# Reshaping a minibinder against a MIP18 family-like protein

The target is a MIP18 family-like domain-containing protein from Verrucomicrobiota.

Target sequence: MNPIETECWEELKCVYDPEIPVNIVDLGLVYAVEAETIEKGAIDITVTMTLTHPGCTMGPYIMAQAKDRLSAIPDVKNVTMELVWDPPWTQERLSEAGKMQLGLL

Starting binder sequence: SERARRDARLYRVARRFLRFHRRRRNTEMARLSRRAHGFGPDEQGAYLVFAFKRLMRILGEDPAETIRRLAERHPDDAEIRRLARLYERYGQ

Predicted complex (target, then binder):
């Protein structure tokens, strides 16, 4: 994973679900982060993510927060948030750190 | 025992859940979340029950059974007792 993608994953760990006390990375909502250098000083980021439930009305707000944080990374020009439903989210996607944040461990 | 370990885990979960919502109750994100789910400014207790039920479903736990057991096992925890009373009012 390149350094920009590593930084993106770290920034996304600062974004929280509004109802569940876990960040969206450790909750398992982020499926992929792809950074592509378009030209010198211009990087495009695509984030592929889901939500715990298709009826989650806070989805656009969560994605807007994620987009805003990644857009602040130096040299990032465009951030695309791609919402997917397949595969569906399940609780098995919680990371060990997410389980600890919830109190399961 | 296995049941005692599960009860202890769910107590930690409930305590962290309650702290999270207490600390964030007045944030713009929390206000938007309440509004987005149809809760007015005077319905924060109902919203808390809604969020608790969502957390329990995510964990595969029965919310009614969980809060009832937590209240029985932790009678001195005022926050747990309050959540149980809110659940009784709003959880059905």
């Amino acid at each position: 994973m390149n350094p920009i993608e590593t930084e993106c994953w770290e920034e996304l760990k600062c974004v929280y679900d509004p109802e569940i006390p876990v960040n969206i990375v450790d909750l398992g909502l982020v499926y992929a982060v792809e950074a592509e250098t378009i030209e010198k000083g211009a990087i495009d980021i695509t984030v592929t993510m889901t939500l715990t439930h298709p009826g989650c009305t806070m989805g656009p707000y969560i994605m807007a927060q994620a987009k805003d944080r990644l857009s602040a990374i130096p040299d990032v020009k465009n951030v695309t948030m791609e919402l997917v439903w397949d595969p569906p989210w399940t609780q098995e996607r919680l990371s060990e750190a997410g389980k600890m944040q919830l109190g399961l461990l | 025992s296995e049941r005692a370990r599960r009860d202890a885990r769910l107590y930690r979960v409930a305590r962290r859940f309650l702290r999270f919502h207490r600390r964030r109750r007045n944030t713009e994100m929390a206000r938007l979340s309440r509004r987005a789910h149809g809760f007015g400014p005077d319905e924060q207790g109902a919203y808390l029950v809604f969020a608790f039920k969502r957390l329990m479903r995510i964990l595969g736990e029965d919310p009614a059974e969980t809060i009832r057991r937590l209240a029985e096992r932790h009678p001195d925890d005022a926050e747990i007792r309050r959540l149980a009373r809110l659940y009784e009012r709003y959880g059905q």

All structures and binding outcomes here are computational predictions, not measurements.

## The target's tail and E19 loop

With R9->H, R12->S and R54->M in the first trial, the binder likely ranks far below the starting design. Binder R12 hydrogen-bonds to the backbone of G103 in the target's C-terminal tail, while the much shorter serine makes no lasting contact. Position 9 shifts from target L104 to G103. In the binder's third helix, methionine gives up R54's salt bridges to target D17 and E19 and only grazes I20 and H53. Weakening both ends of the interface together may explain the drop.

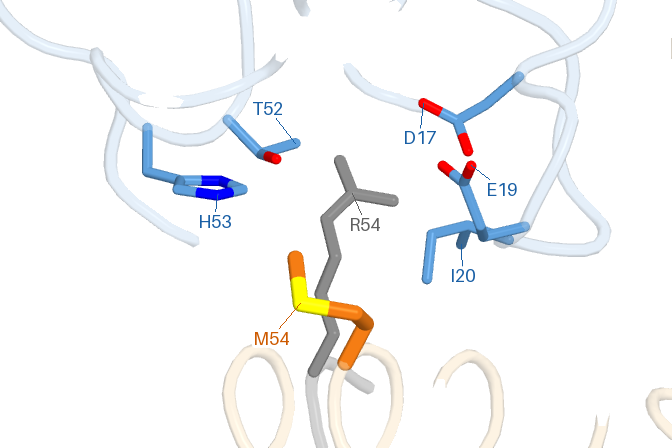
R54->M near target D17, E19, I20, T52 and H53, with the old side chain gray, the new one orange and target residues blue. The close-ups each come from a single predicted structure, whose polar contacts are dashed; the text follows the consensus of the predictions, so the two can differ.

The second trial is mutant F20->M, A36->Q, R54->L; predicted target binding is enhanced. In the binder's first helix, F20 lies along target P18 to P21, whereas flexible methionine spans P21 and the tail's L102. In the second helix, Q36 reaches further than alanine, resting against target M58 and Y61 and hydrogen-bonding to the latter. L54 meets target E19 and H53, so the salt bridges appear dispensable in this combination. All three changes carry forward as the current lead.

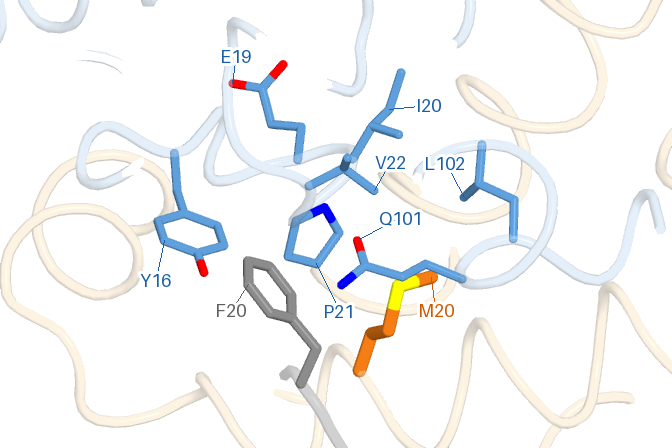
F20->M among target Y16, E19, I20, P21, V22, Q101 and L102.

The S33->A, I58->L, L59->A form of the binder is predicted to grip the target far less tightly than the current lead. No reliable bound arrangement emerges, so only the old contacts offer clues. Alanine lacks the hydroxyl that binder S33 offers target E19, and is probably too small to replace L59 against target Q91 and L104. Leucine also reshapes the side chain facing target I20 and W89.

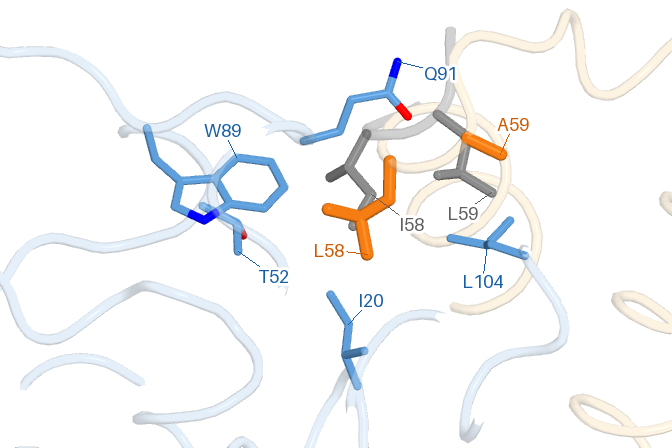
I58->L and L59->A near target I20, T52, W89, Q91 and L104.

With R16->Q, F50->I and L54->I, the binder likely ranks above the current lead. Q16 keeps arginine's contacts with target Q101 and L102 and adds a hydrogen bond to the Q101 backbone, suggesting that a shorter, neutral donor suits this spot. I54 still meets target E19 and H53, while I50 loses phenylalanine's contact with E19. Binder S33 and H37 lose hydrogen bonds to target E19 and T57, respectively. No change can be credited alone, and all three join the current lead.

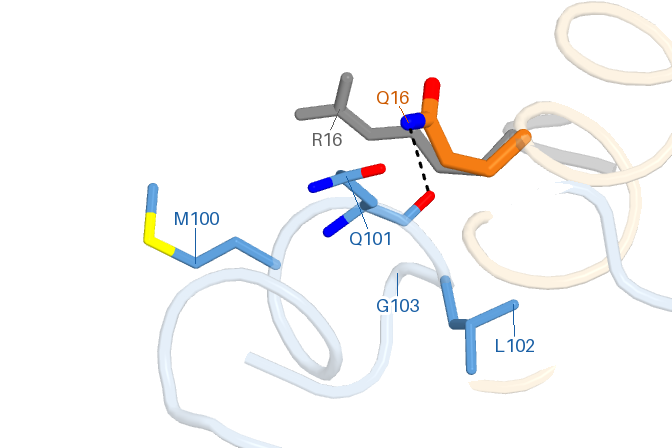
R16->Q beside target M100, Q101, L102 and G103.

Next is mutant R12->K, H37->E, Y47->P; predicted binding is greatly diminished, and the model cannot place the binder with confidence. In the current lead, binder H37 hydrogen-bonds to target E19, which glutamate would probably repel. Proline cannot supply Y47's bond to the target's P18 backbone, and lysine may imitate R12 poorly at target G103.

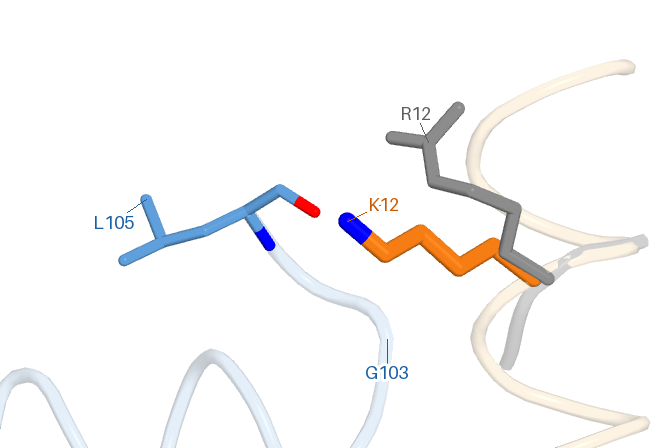
R12->K near target G103 and L105, with the variant laid onto the earlier design's pose.

## Around the target's I20 and P21

The H21->F, I54->V, L59->I form is expected to grip far less tightly than the current lead. Binder H21 hydrogen-bonds to the target's E19 backbone and touches E19 and P21. Phenylalanine has no donor in its ring and makes no stable contact. V54 trades target H53 for I20, while I59 keeps L104. Binder M29 also leaves target M58 and Y61, so the disturbance seems to spread.

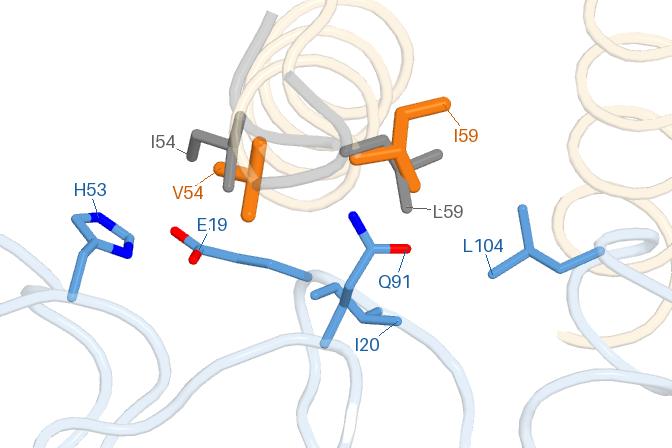
I54->V and L59->I near target E19, I20, H53, Q91 and L104.

With H21->I, I54->V and I58->L, the binder likely ranks far below the current lead. I21 still touches target P21 but cannot make histidine's hydrogen bond, and V54 again leaves target H53. L58 keeps target I20 and W89 and adds T52. The missing bond is a plausible culprit, though this trial shares the valine with the previous one too.

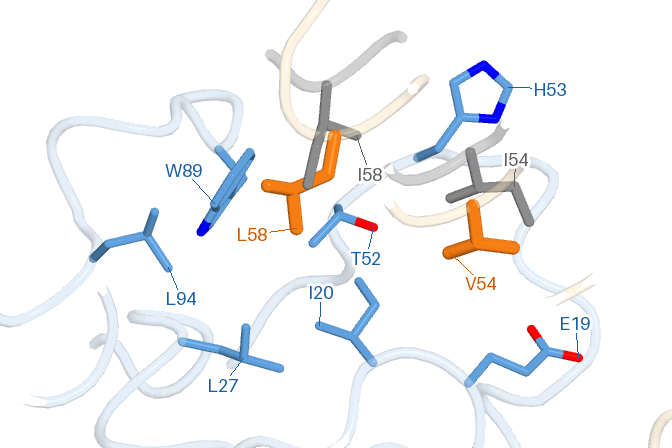
I58->L and I54->V near target E19, I20, L27, T52, H53, W89 and L94.

For mutant I54->V, I58->A, L59->V, modelled binding is sharply diminished and no dependable complex forms. All three changes shrink hydrophobic side chains on the binder's third helix. That probably leaves gaps against target H53, I20, W89 and L104.

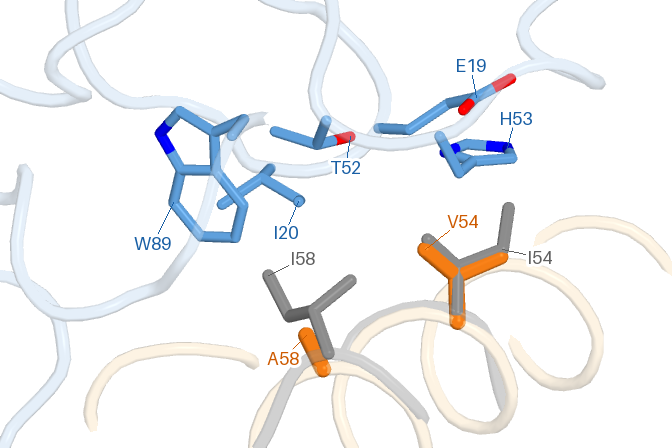
I58->A and I54->V near target E19, I20, T52, H53 and W89, with the variant laid onto the earlier design's pose.

The R12->Y, H21->Q, L59->I form is predicted to hold the target much less tightly, and its placement is uncertain. Tyrosine and glutamine can both donate hydrogen bonds, but their geometry may not suit the target backbone at G103 and E19. Isoleucine also alters the shape facing target L104.

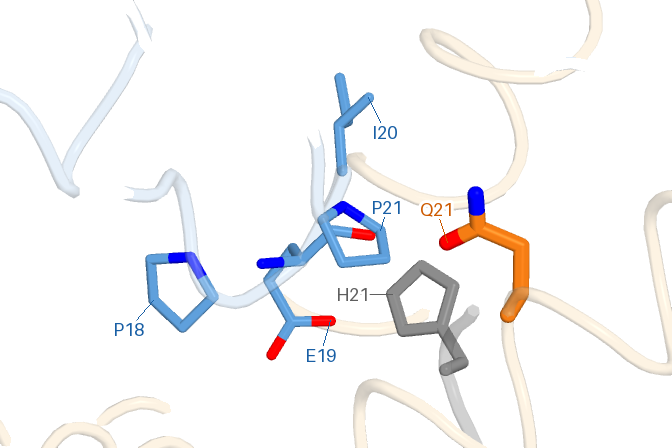
H21->Q beside target P18, E19, I20 and P21.

With M20->F, Q36->A and I54->R, which restore three starting residues, the binder likely ranks below the current lead. R54 regains its salt bridges to target D17 and E19, but F20 leaves the tail for the P18 to P21 stretch. A36 merely brushes target T57 and M58, and binder Q16 loses target Q101. Contact with the tail and Y61 may be worth more than those charge pairs.

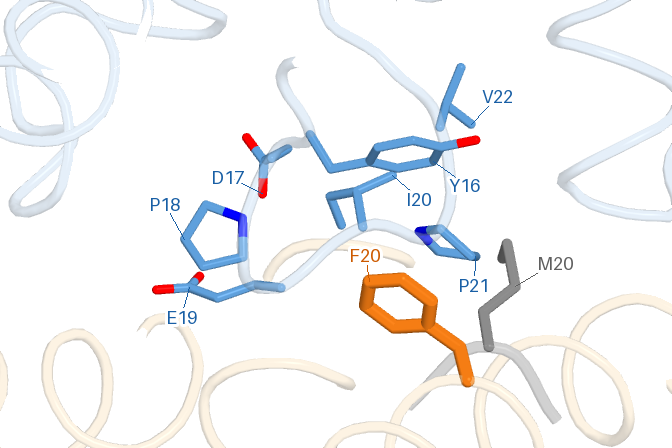
M20->F along the target loop from Y16 to V22.

## The target's M58 and Y61 helix

In mutant R9->H, A30->W, Q36->H, predicted binding is greatly diminished, with no trustworthy bound structure. Binder A30 only skims target P18, but there may be no room there for tryptophan. The histidines replace flexible side chains, R9 against target L104 and Q36 against M58 and Y61, and their rings may fit less well.

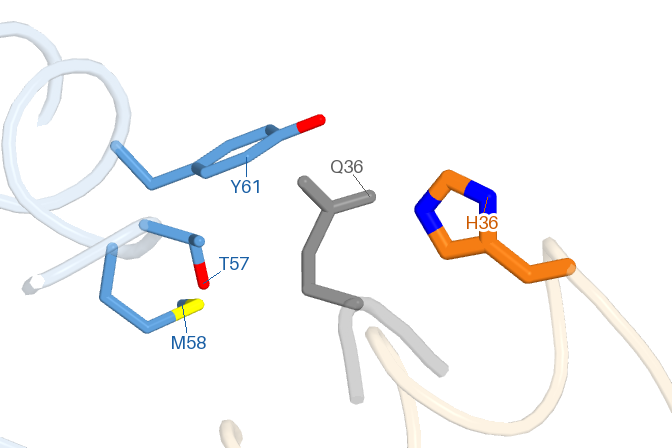
Q36->H near target T57, M58 and Y61, with the variant laid onto the earlier design's pose.

The L32->F, S33->G, H37->F form is expected to grip far less tightly, and the model settles on no clear placement. F32 adds bulk where leucine meets target Y61, and F37 cannot hydrogen-bond to target E19. Glycine removes the side chain touching target P18 and M58 and may loosen the binder's second helix.

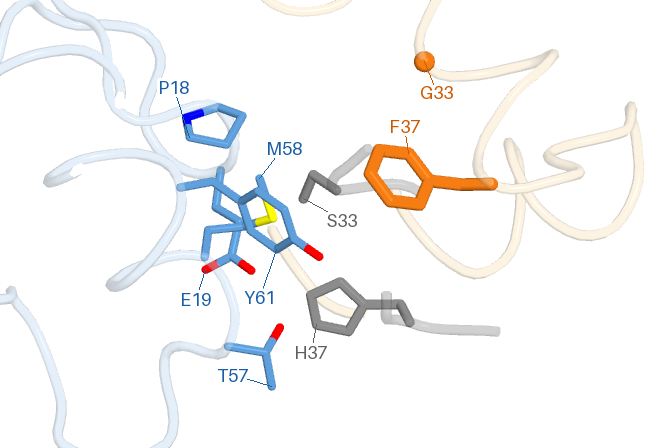
H37->F and S33->G near target P18, E19, T57, M58 and Y61, with the variant laid onto the earlier design's pose.

## Between the tail and the loop

With V13->A, Q16->M and I58->V, the binder likely ranks far below the current lead. Binder V13 sits against target G103 and L104, whereas alanine hardly reaches the tail. M16 keeps target Q101 and L102 but loses the backbone hydrogen bond, and binder M20 lets go of L102. V58 retains target I20 and W89 and adds T52, so the looser tail is the more visible explanation.

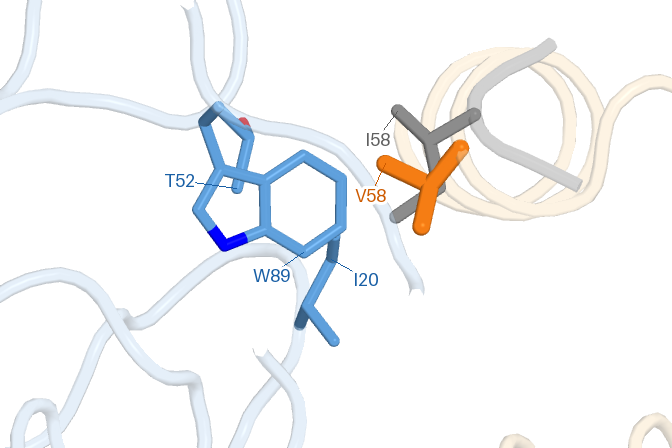
I58->V near target I20, T52 and W89.

For mutant M20->Q, Q36->E, I54->V, computed binding is strongly diminished. Polar Q20 keeps target P21 but loses Q101 and L102, and charged E36 no longer holds the largely hydrophobic M58 and Y61 surface. V54 again swaps target H53 for I20, and binder H21 loses its bond to target E19. Similar length seems insufficient when the chemistry changes.

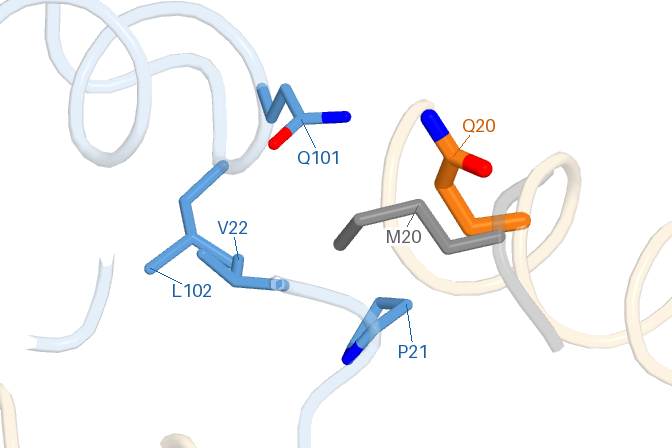
M20->Q near target P21, V22, Q101 and L102.

The R12->K, L55->M, L59->M form is predicted to grip far less tightly, with no convincing docked structure. Lysine keeps the charge but lacks the broad guanidinium group that arginine can offer target G103. The methionines replace branched leucines, one grazing target L102 and one against L104. The contacts cannot say which of these mild changes matters.

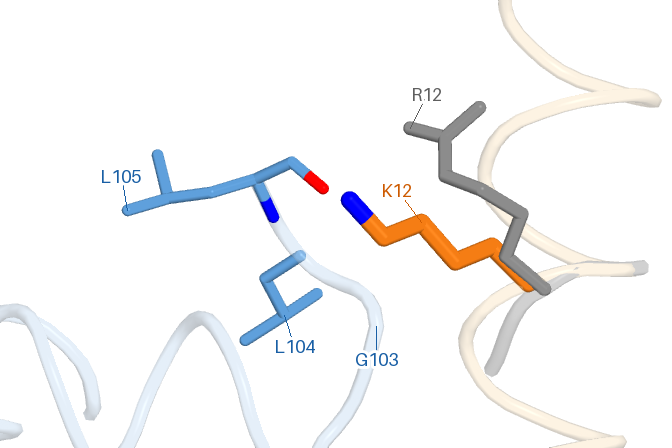
R12->K near target G103, L104 and L105, with the variant laid onto the earlier design's pose.

## The target's Y16 and P18 edge

With M20->F, R24->Q and I54->R, the binder likely ranks far below the current lead. As before, F20 leaves the tail, binder Q16 loses target Q101, and R54 pairs with target D17 and E19. Q24 also gives up arginine's contact with target Y16. That may deepen the drop relative to the tenth trial, although the two also differ at position 36.

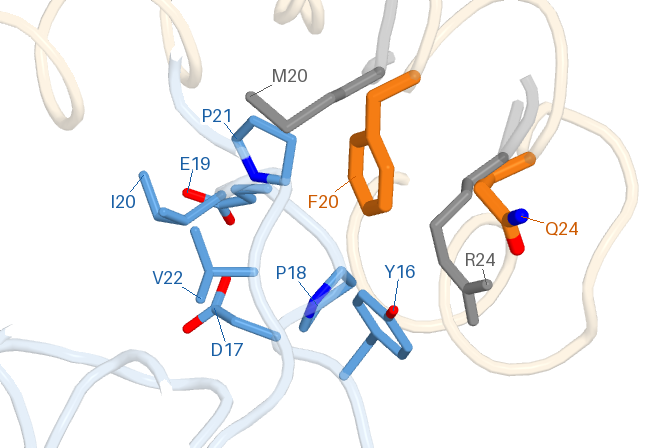
M20->F and R24->Q along the target loop from Y16 to V22.

Mutant Y47->V, A51->N, L55->I follows; predicted binding is greatly diminished and the bound arrangement is unreliable. Valine cannot make binder Y47's hydrogen bond to the target's P18 backbone. A51 and L55 only brush target E19 and L102, but asparagine and isoleucine are less favorable in helices and might disturb the fold.

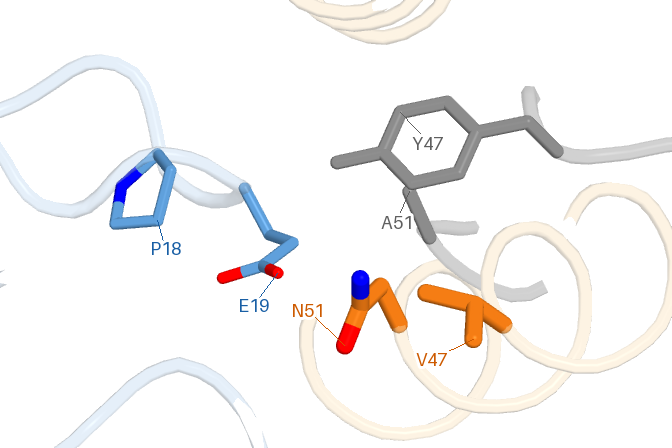
A51->N and Y47->V near target P18 and E19.

The R12->N, R24->Y, L55->Q form is expected to grip far less tightly, again without a credible placement. Asparagine is probably too short to bond to target G103, and tyrosine replaces a flexible cation beside target Y16 with a rigid ring. Glutamine puts a polar group near the target's hydrophobic L102.

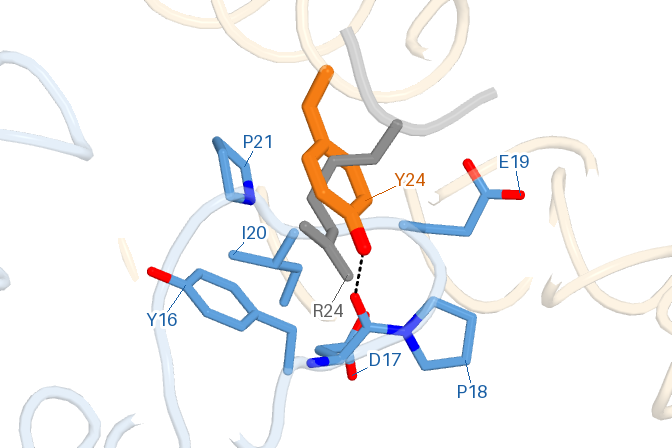
R24->Y beside the target loop from Y16 to P21.

## The whole interface

The best design overall comes from the fourth trial and carries R16->Q, F20->M, A36->Q, F50->I and R54->I. It is predicted to bind better than the starting design, with a confidently modelled interface.

Final binder sequence: SERARRDARLYRVARQFLRMHRRRRNTEMARLSRRQHGFGPDEQGAYLVIAFKILMRILGEDPAETIRRLAERHPDDAEIRRLARLYERYGQ

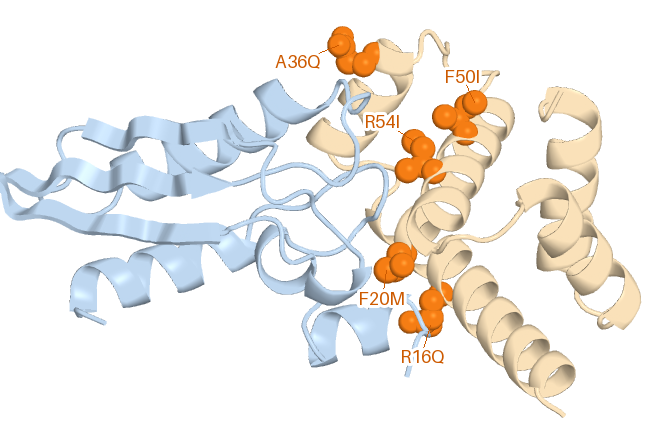
The final complex, with the target pale blue, the binder pale orange and side chains that differ from the start as orange spheres.

Since changes always came in groups, this target's preferences are inferences. At its tail, the predictions favor backbone hydrogen bonds from binder R12 and Q16, with R9, V13 and L59 against target L104. A flexible, hydrophobic M20 links the tail to target P21.

Along the target's E19 loop, they favor hydrogen-bond donors at binder H21, H37 and Y47, with R24 beside target Y16. Isoleucine or leucine suits binder position 54 by target E19 and H53, and I58 covers target I20 and W89. At the target's M58 and Y61, they favor uncharged side chains: binder M29, L32, a small S33 and Q36.

The predictions disfavor designs that replace R12 or H21, shrink the hydrophobic side chains at binder positions 13, 54, 58 or 59, or put glutamate at 36 or 37. They also favor keeping contact with the tail over restoring F20 and the R54 salt bridges.